Scientist: Which surface of the target, UPF0102 protein A3A16_03965 from the Parcubacteria group, does this nanobody cover? Both chains are numbered sequentially.

Target: MIHKSDIGKLGEDLACEYLKNKGYKIIERNFRRKWGELDIIAKDPKNVLVFIEVKTLRFGNSAIAELFNAANQLLPEENLTAAKLKKLKRTASLYAGNHQELINDKKGWRIDLVAIKLFSEENYQINHIENIEY

Starting binder: QVQLVESGGGLVQVGGSLRLSCVVSGSVSGFLKLGWYRQAPGKRREMVADISFFGKINYAGSVKGRFTISRDNAKKTSYLQMNNVKPEDTGVYYCRLQLINPYWGQGTQVTVSS

Predicted structure:
């Protein structure tokens, strides 16, 4: 049996390797404080501080789940609510405030989404959406 | 940083058994595939067995029924149980972990003698 936490860990490992392949430098993962959590904190190739939220959906062992995904428009990125994004922005802002040395003077920082669909070990999709602020 | 270290190779008599181990270290806790390849002198490296994150197991036809792949997630270790070994099983056995990029171990020698 595959637990929800195992899916999340695989998703984060995939996201980190994907980002590194694109020239990102990972600063830290799974930052947690009483005031919030950040999945991945990185610098992009232009040295911009980026906070990456990772959302992973598994599509696997259910014929009904496969039918819903084929017929539905729901994507991993569509699971990020306005309330979650607001909290993410607040957490990112507090982190950035505490780490001014990481801030690009002209570009500041941004929040990205890495959305992952897992179908099988040979069939997965990674969708990287930059700058998901409202 | 992902690192794979194989162990358990050596000399084994035809018809005997040997158990190979591969310890995965580093920051990665998940993988899409984890498995074993082998290479005899002068031949291509070939797949022996692998296991996917989703539980699918594949064996090369030449080892099916004789070899068993397994893993211990707590120890981050993959095992290849080799039973009823044959001279053609001789070679260097490599552990392979596939995420987006593949990762390889250094290999462990298995020699089957009569």
């Amino acid at each position: 049996m595959i637990h929800k936490s195992d899916i999340g860990k695989l998703g984060e490992d995939l996201a980190c390797e994907y980002l590194k392949n694109k020239g990102y430098k990972i600063i830290e993962r799974n930052f947690r404080r009483k005031w919030g959590e950040l999945d991945i904190i990185a610098k992009d190739p232009k040295n911009v501080l980026v906070f990456i939220e990772v959302k992973t959906l598994r599509f696997g062992n259910s014929a009904i789940a496969e039918l819903f995904n084929a017929a539905n428009q729901l994507l991993p990125e569509e699971n990020l609510t306005a309330a979650k994004l607001k909290k993410l922005k607040r957490t990112a802002s507090l982190y950035a405030g505490n780490h001014q040395e990481l801030i690009n003077d002209k570009k500041g920082w941004r929040i990205d989404l890495v959305a992952i669909k897992l179908f099988s070990e040979e069939n997965y999709q990674i969708n990287h959406i930059e700058n998901i602020e409202y | 940083q992902v690192q794979l270290v194989e162990s358990g190779g050596g000399l084994v008599q035809v018809g005997g058994s040997l158990r190979l181990s591969c310890v995965v270290s580093g920051s990665v806790s998940g993988f899409l595939k984890l498995g074993w390849y082998r290479q005899a002198p002068g031949k291509r490296r070939e797949m022996v067995a692998d296991i996917s994150f989703f539980g699918k197991i594949n064996y090369a036809g030449s080892v099916k029924g004789r070899f068993t792949i397994s893993r211990d997630n707590a120890k981050k270790t993959s095992y290849l149980q080799m039973n009823n070994v044959k001279p053609e099983d001789t070679g260097v056995y490599y552990c392979r972990l596939q995420l987006i990029n593949p990762y390889w171990g250094q290999g462990t020698q298995v020699t089957v003698s009569s």

Colleague: It covers a helical face bearing Leu10, Asp13, Leu14 and Glu17, and the neighboring strands and loop around Glu121. All structures and binding changes here are computed, not measured. Each trial is compared with the reference, the best design so far.

Scientist: The first trial pairs F53M with N101R. Binder Phe53 rests against target Ile2, Asp6, Ile7 and Leu10, while Asn101 hydrogen-bonds to target Glu17 and Asn21. What's the predicted effect on binding?

Colleague: Strongly negative, with no reliable pose. Losing the aromatic ring or the compact amide could each be responsible.

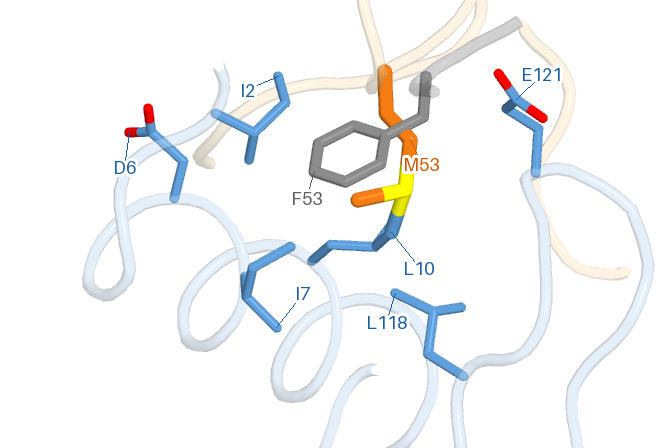
F53M beside target Ile2, Asp6, Ile7 and Leu10, with the old side chain gray, the new one orange and target residues blue. Dashes in these pictures mark polar contacts in a single prediction; the description keeps to bonds found in a majority of the models.

Scientist: Does N101R alone, at that Glu17 and Asn21 contact, retain less predicted affinity than the reference?

Colleague: Yes, far less, and its placement is uncertain. Arginine complements the target's glutamate in charge, but is probably too long to reproduce asparagine's hydrogen bonds. This mutation could explain the previous result by itself.

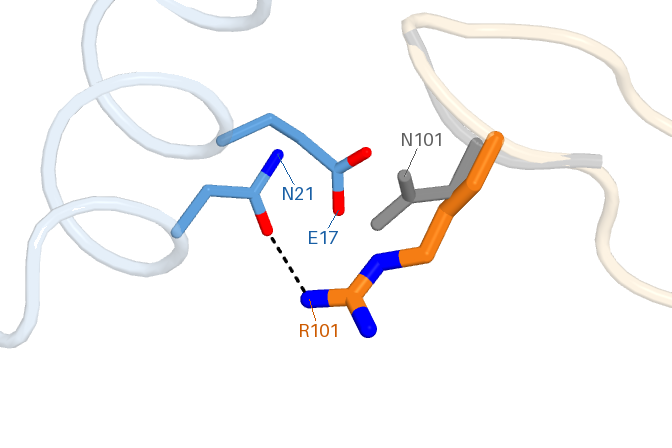
N101R beside target Glu17 and Asn21.

Scientist: Consider V28I, G30V, F54L and N101G. Binder Val28 grazes target Asp13, Gly30's backbone bonds to it, Phe54 contacts target Ile2, Arg58, Ser120 and Glu121, and Asn101 holds Glu17 and Asn21. Stronger or weaker in the model?

Colleague: Much weaker, without a dependable pose. Losing both ring and amide may hurt, but no mutation is isolated.

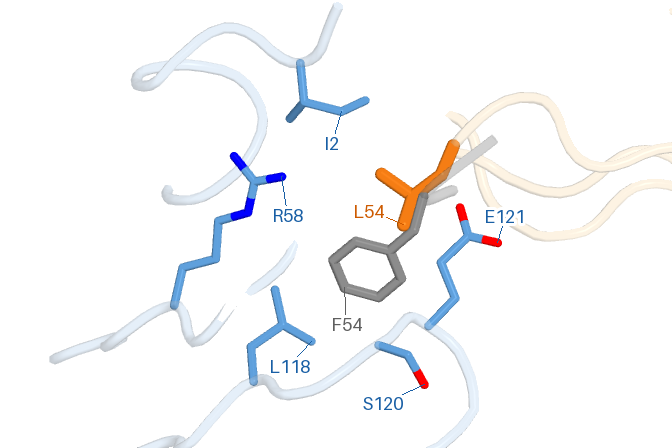
F54L beside target Ile2, Arg58, Ser120 and Glu121.

Scientist: Are F31D and F54Q likely to make the binder stickier? Its Phe31 only brushes target Leu10, and Phe54 lies between target Ile2 and Glu121.

Colleague: No, likely far less sticky, with no settled placement. Both trade aromatic surface for polar groups, and aspartate may also suit this acidic face poorly.

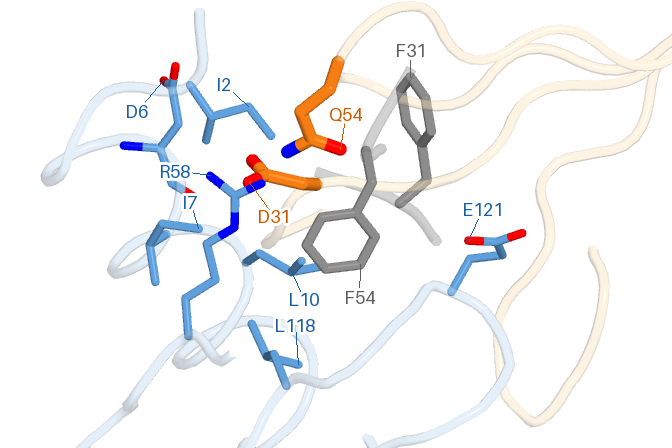
F54Q and F31D overlaid on the reference pose, near target Ile2, Leu10, Arg58 and Glu121.

Scientist: Binder Leu32 nestles against target Leu10, Leu14, Glu121 and Tyr124, and Asn101 bonds to Glu17 and Asn21. With L32K and N101T, is modelled binding tightened or loosened?

Colleague: Greatly loosened, and the pose is unresolved. Lysine may be costly among those leucines, and threonine may not reach asparagine's partners.

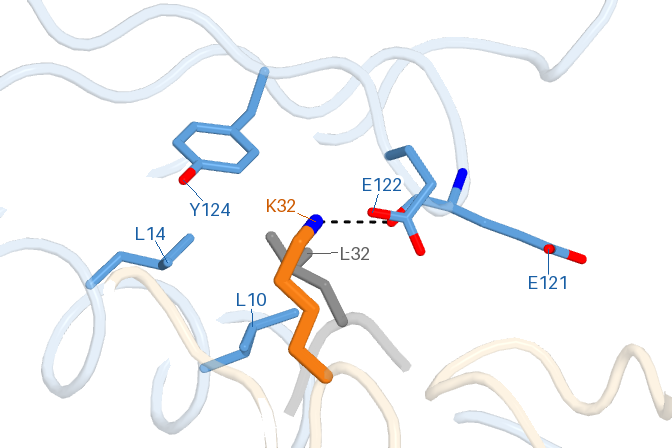
L32K beside target Leu10, Leu14, Glu121 and Tyr124.

Scientist: Binder Ser29 makes a backbone hydrogen bond to target Asp13, and Ser52 touches target Glu121. What's the predicted effect of S29T with S52A?

Colleague: Positive, so this becomes the reference. Thr29 only skims target Lys9 and Asp13, while Ala52 stays against Glu121. Binder Phe54 gains target Leu118, and Lys56 gains Glu121 as Leu32 and Lys33 leave it. The loops may settle differently, though these contacts don't clearly explain the improvement.

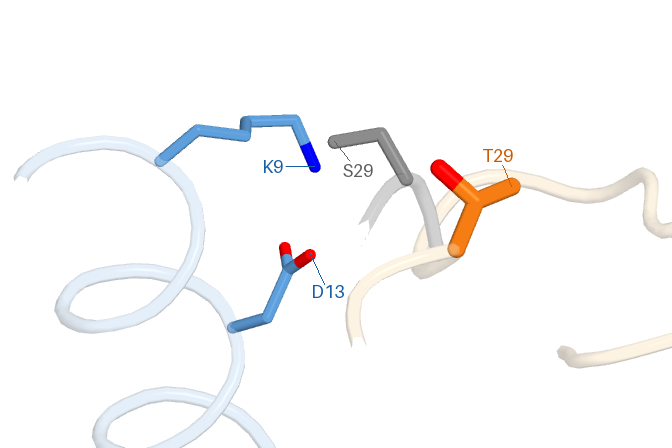
S29T beside target Lys9 and Asp13.

Scientist: Take T29I, L32F, F54L and L99Q. Binder Thr29 skims target Lys9 and Asp13, Leu32 meets Leu10, Leu14 and Tyr124, Phe54 covers the Ile2 patch, and Leu99 lies on Asp13, Leu14 and Glu17. Is less predicted affinity retained?

Colleague: Yes, far less, with no trustworthy pose. Several nonpolar contacts change shape or polarity together, so the cause is unclear.

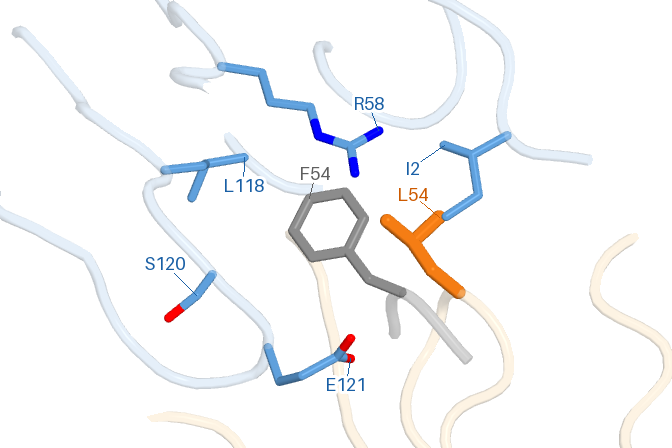
F54L overlaid on the reference pose, near target Ile2, Arg58, Leu118 and Glu121.

Scientist: What about G30V, G55F, L99I and Y103H? The binder's Gly30 and Gly55 backbones bond to target Asp13 and Glu121 respectively, Leu99 lies against Leu14 and its neighbors, and Tyr103 hydrogen-bonds to Glu17. Stronger or weaker?

Colleague: Predicted to be much weaker, with placement uncertain. Bulky replacements for glycine could strain the loops, and histidine may fall short of the target's Glu17.

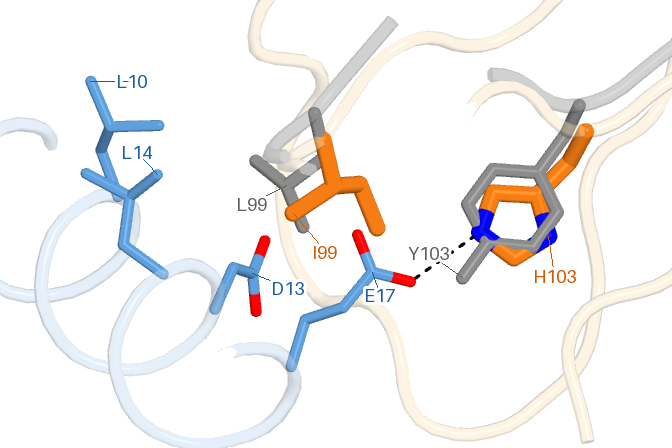
L99I and Y103H beside target Leu10, Asp13, Leu14 and Glu17.

Scientist: Next come V28P, F31V, K33E and I100L. Binder Val28 touches target Asp13, Phe31 brushes Leu10, Lys33 forms a salt bridge with Glu122, and Ile100 contacts Leu14, Glu17, Tyr18 and Tyr124. Likely stickier?

Colleague: No, likely far less sticky, and no convincing pose emerges. Reversing the charge opposite the target's Glu122 is a plausible cause, though the other mutations may contribute.

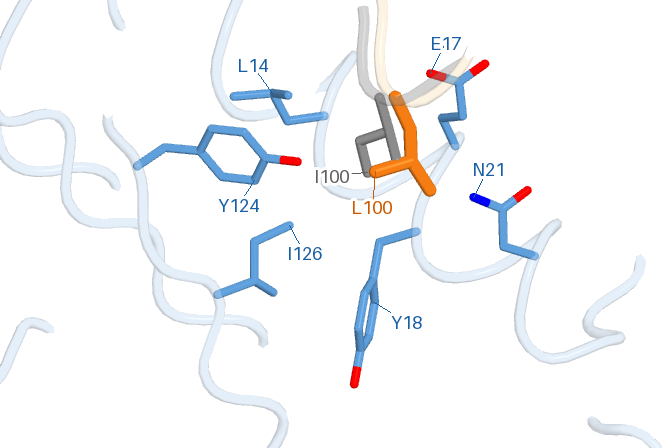
I100L overlaid on the reference pose, near target Leu14, Glu17, Tyr18 and Tyr124.

Scientist: Binder Gly30 holds target Asp13 through its backbone only. Does G30S tighten or loosen modelled binding?

Colleague: It tightens it, and the mutation is carried forward. Ser30 keeps the backbone bond, adds a side-chain hydrogen bond to Asp13, and packs against that residue and target Leu10. A small hydroxyl seems to engage the carboxylate without crowding the helix.

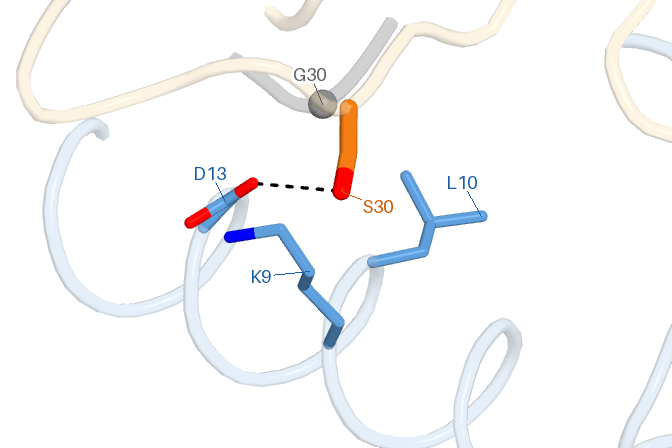
G30S beside target Lys9, Leu10 and Asp13.

Scientist: Binder Tyr103 both leans on and hydrogen-bonds to target Glu17. What's the predicted effect of Y103L?

Colleague: Strongly negative, with no credible pose. Leucine lacks both ring and hydroxyl, which suggests that nonpolar bulk alone cannot serve this glutamate.

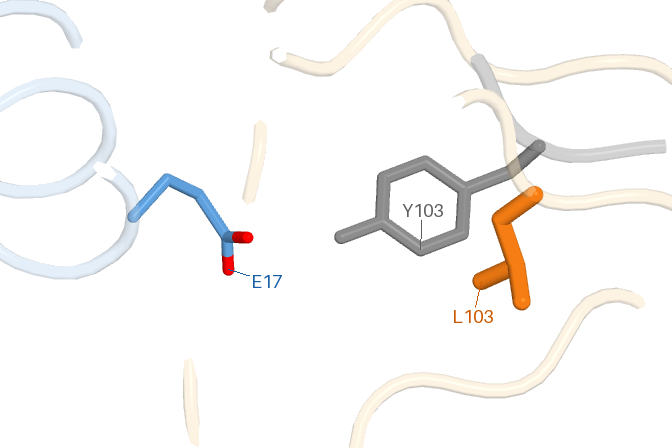
Y103L beside target Glu17.

Scientist: Now S27K, S30G, F54R and G55L. Binder Ser27's backbone bonds to target Arg29, Ser30 holds Leu10 and Asp13, Phe54 covers the Ile2 patch, and Gly55's backbone bonds to Glu121. Does this retain less predicted affinity?

Colleague: Yes, far less, and its position is unsettled. It surrenders the helpful serine and the ring, and puts lysine near a target arginine; any could matter.

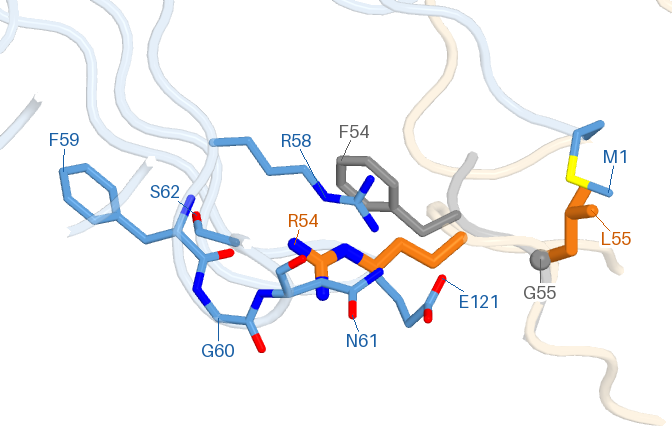
F54R and G55L overlaid on the reference pose, near target Arg58, Phe59 and Glu121.

Scientist: Binder Phe54 contacts target Ile2, Arg58, Leu118, Ser120 and Glu121, and Lys56 touches Glu121 with a backbone bond. Would F54R with K56Y be stronger or weaker?

Colleague: Much weaker in the model. Arg54 gains a salt bridge to target Glu121 but loses Arg58 and Leu118. Tyr56 touches Glu121 without the backbone bond, and binder Phe53 loses target Asp6. The new charge pair apparently cannot repay those losses.

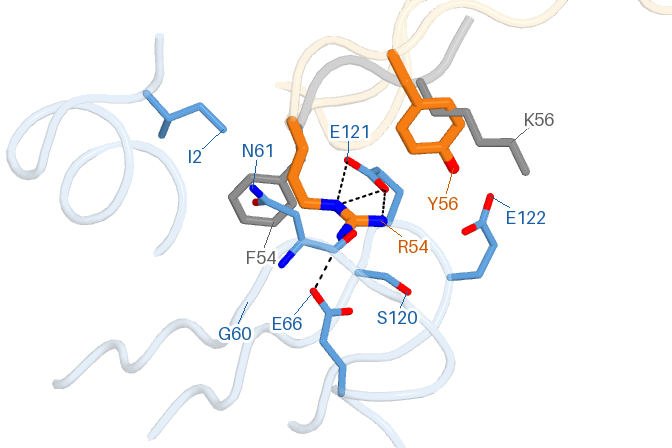
F54R and K56Y beside target Ile2, Ser120 and Glu121.

Scientist: Is S30G with K56R likely stickier? Binder Ser30 holds target Leu10 and Asp13, and Lys56 lies against target Glu121.

Colleague: No, likely less sticky. Gly30 keeps only its backbone bond, and Arg56 finds no lasting partner, although binder Leu32 and Phe53 pick up Glu121. Undoing the earlier serine gain probably contributes.

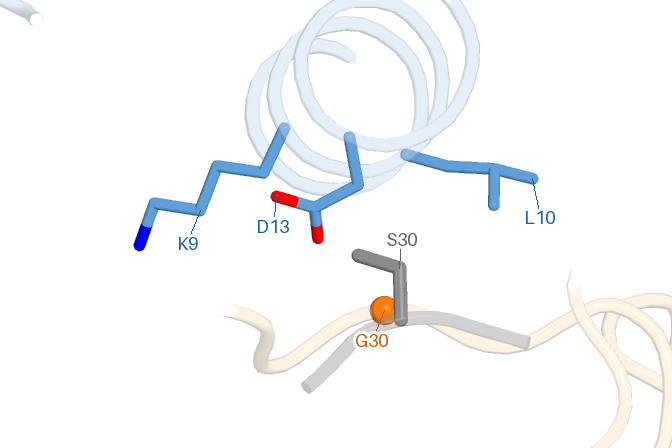
S30G beside target Lys9, Leu10 and Asp13.

Scientist: Binder Leu32 sits against target Leu10, Leu14 and Tyr124, and Tyr103 bonds to Glu17. With L32V and Y103G, is modelled binding tightened or loosened?

Colleague: Greatly loosened, with no reliable placement. Valine may underfill the nonpolar patch, while glycine removes a tyrosine already seen to matter.

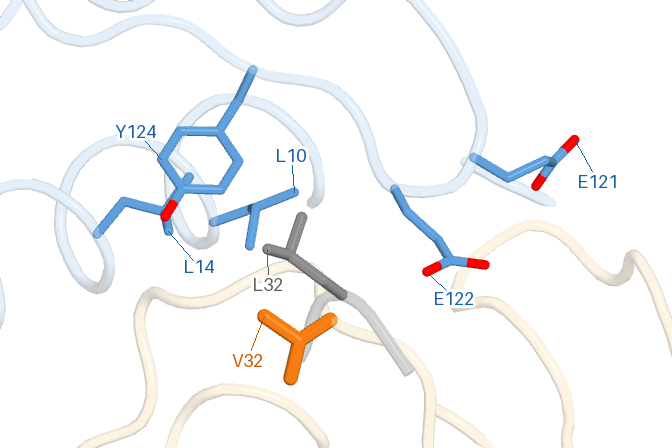
L32V overlaid on the reference pose, near target Leu10, Leu14 and Tyr124.

Scientist: Consider T29S, A52S, K56H and I57L. Binder Thr29 now hydrogen-bonds to target Lys9, Ala52 and Lys56 touch Glu121, and Ile57 has no steady contact. What's the predicted effect?

Colleague: Positive, making this the reference. Ser29 regains its backbone bond to target Asp13, Ser52 and His56 both hydrogen-bond to Glu121, and Leu57 stays off the target. Binder Leu32 and Lys33 return to Glu121, while Ser30 loses its packing on Asp13 and Phe54 loses Leu118. Surrounding Glu121 with donors may help, but no single mutation earns the credit.

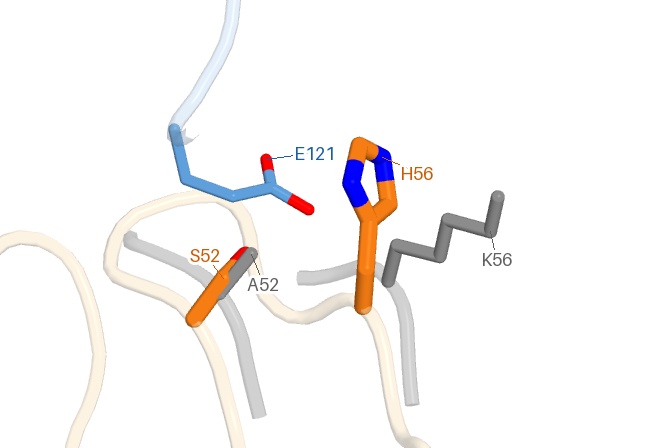
K56H and A52S beside target Glu121.

Scientist: Which design is best overall?

Colleague: That one, with a confidently modelled interface and much better predicted binding than the start. With two serines restored, its net mutations are G30S, K56H and I57L.

Final binder: QVQLVESGGGLVQVGGSLRLSCVVSGSVSSFLKLGWYRQAPGKRREMVADISFFGHLNYAGSVKGRFTISRDNAKKTSYLQMNNVKPEDTGVYYCRLQLINPYWGQGTQVTVSS

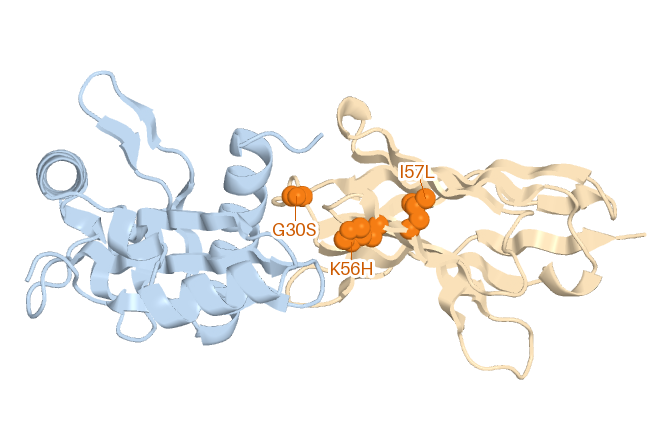
The final complex, with the target pale blue, the binder pale orange and side chains that differ from the start as orange spheres.

Scientist: So what does this target want from a binder?

Colleague: The predictions favor nonpolar packing bordered by hydrogen-bond donors. In CDR1, small Ser30 suits target Leu10 and Asp13, Leu32 covers the target's leucines, and Lys33 pairs with Glu122. In CDR2, aromatic Phe53 and Phe54 cover the patch around target Ile2, while Ser52 and His56 bond to Glu121. In CDR3, Leu99 and Ile100 pack against target Leu14, and Asn101 and Tyr103 hold Glu17.

The clearest things to avoid are arginine at binder position 101 and leucine at 103. Replacing binder Leu32 or Phe54 also fares badly, though only ever alongside other mutations. Even on this acidic surface, the predictions favor fit over added positive charge.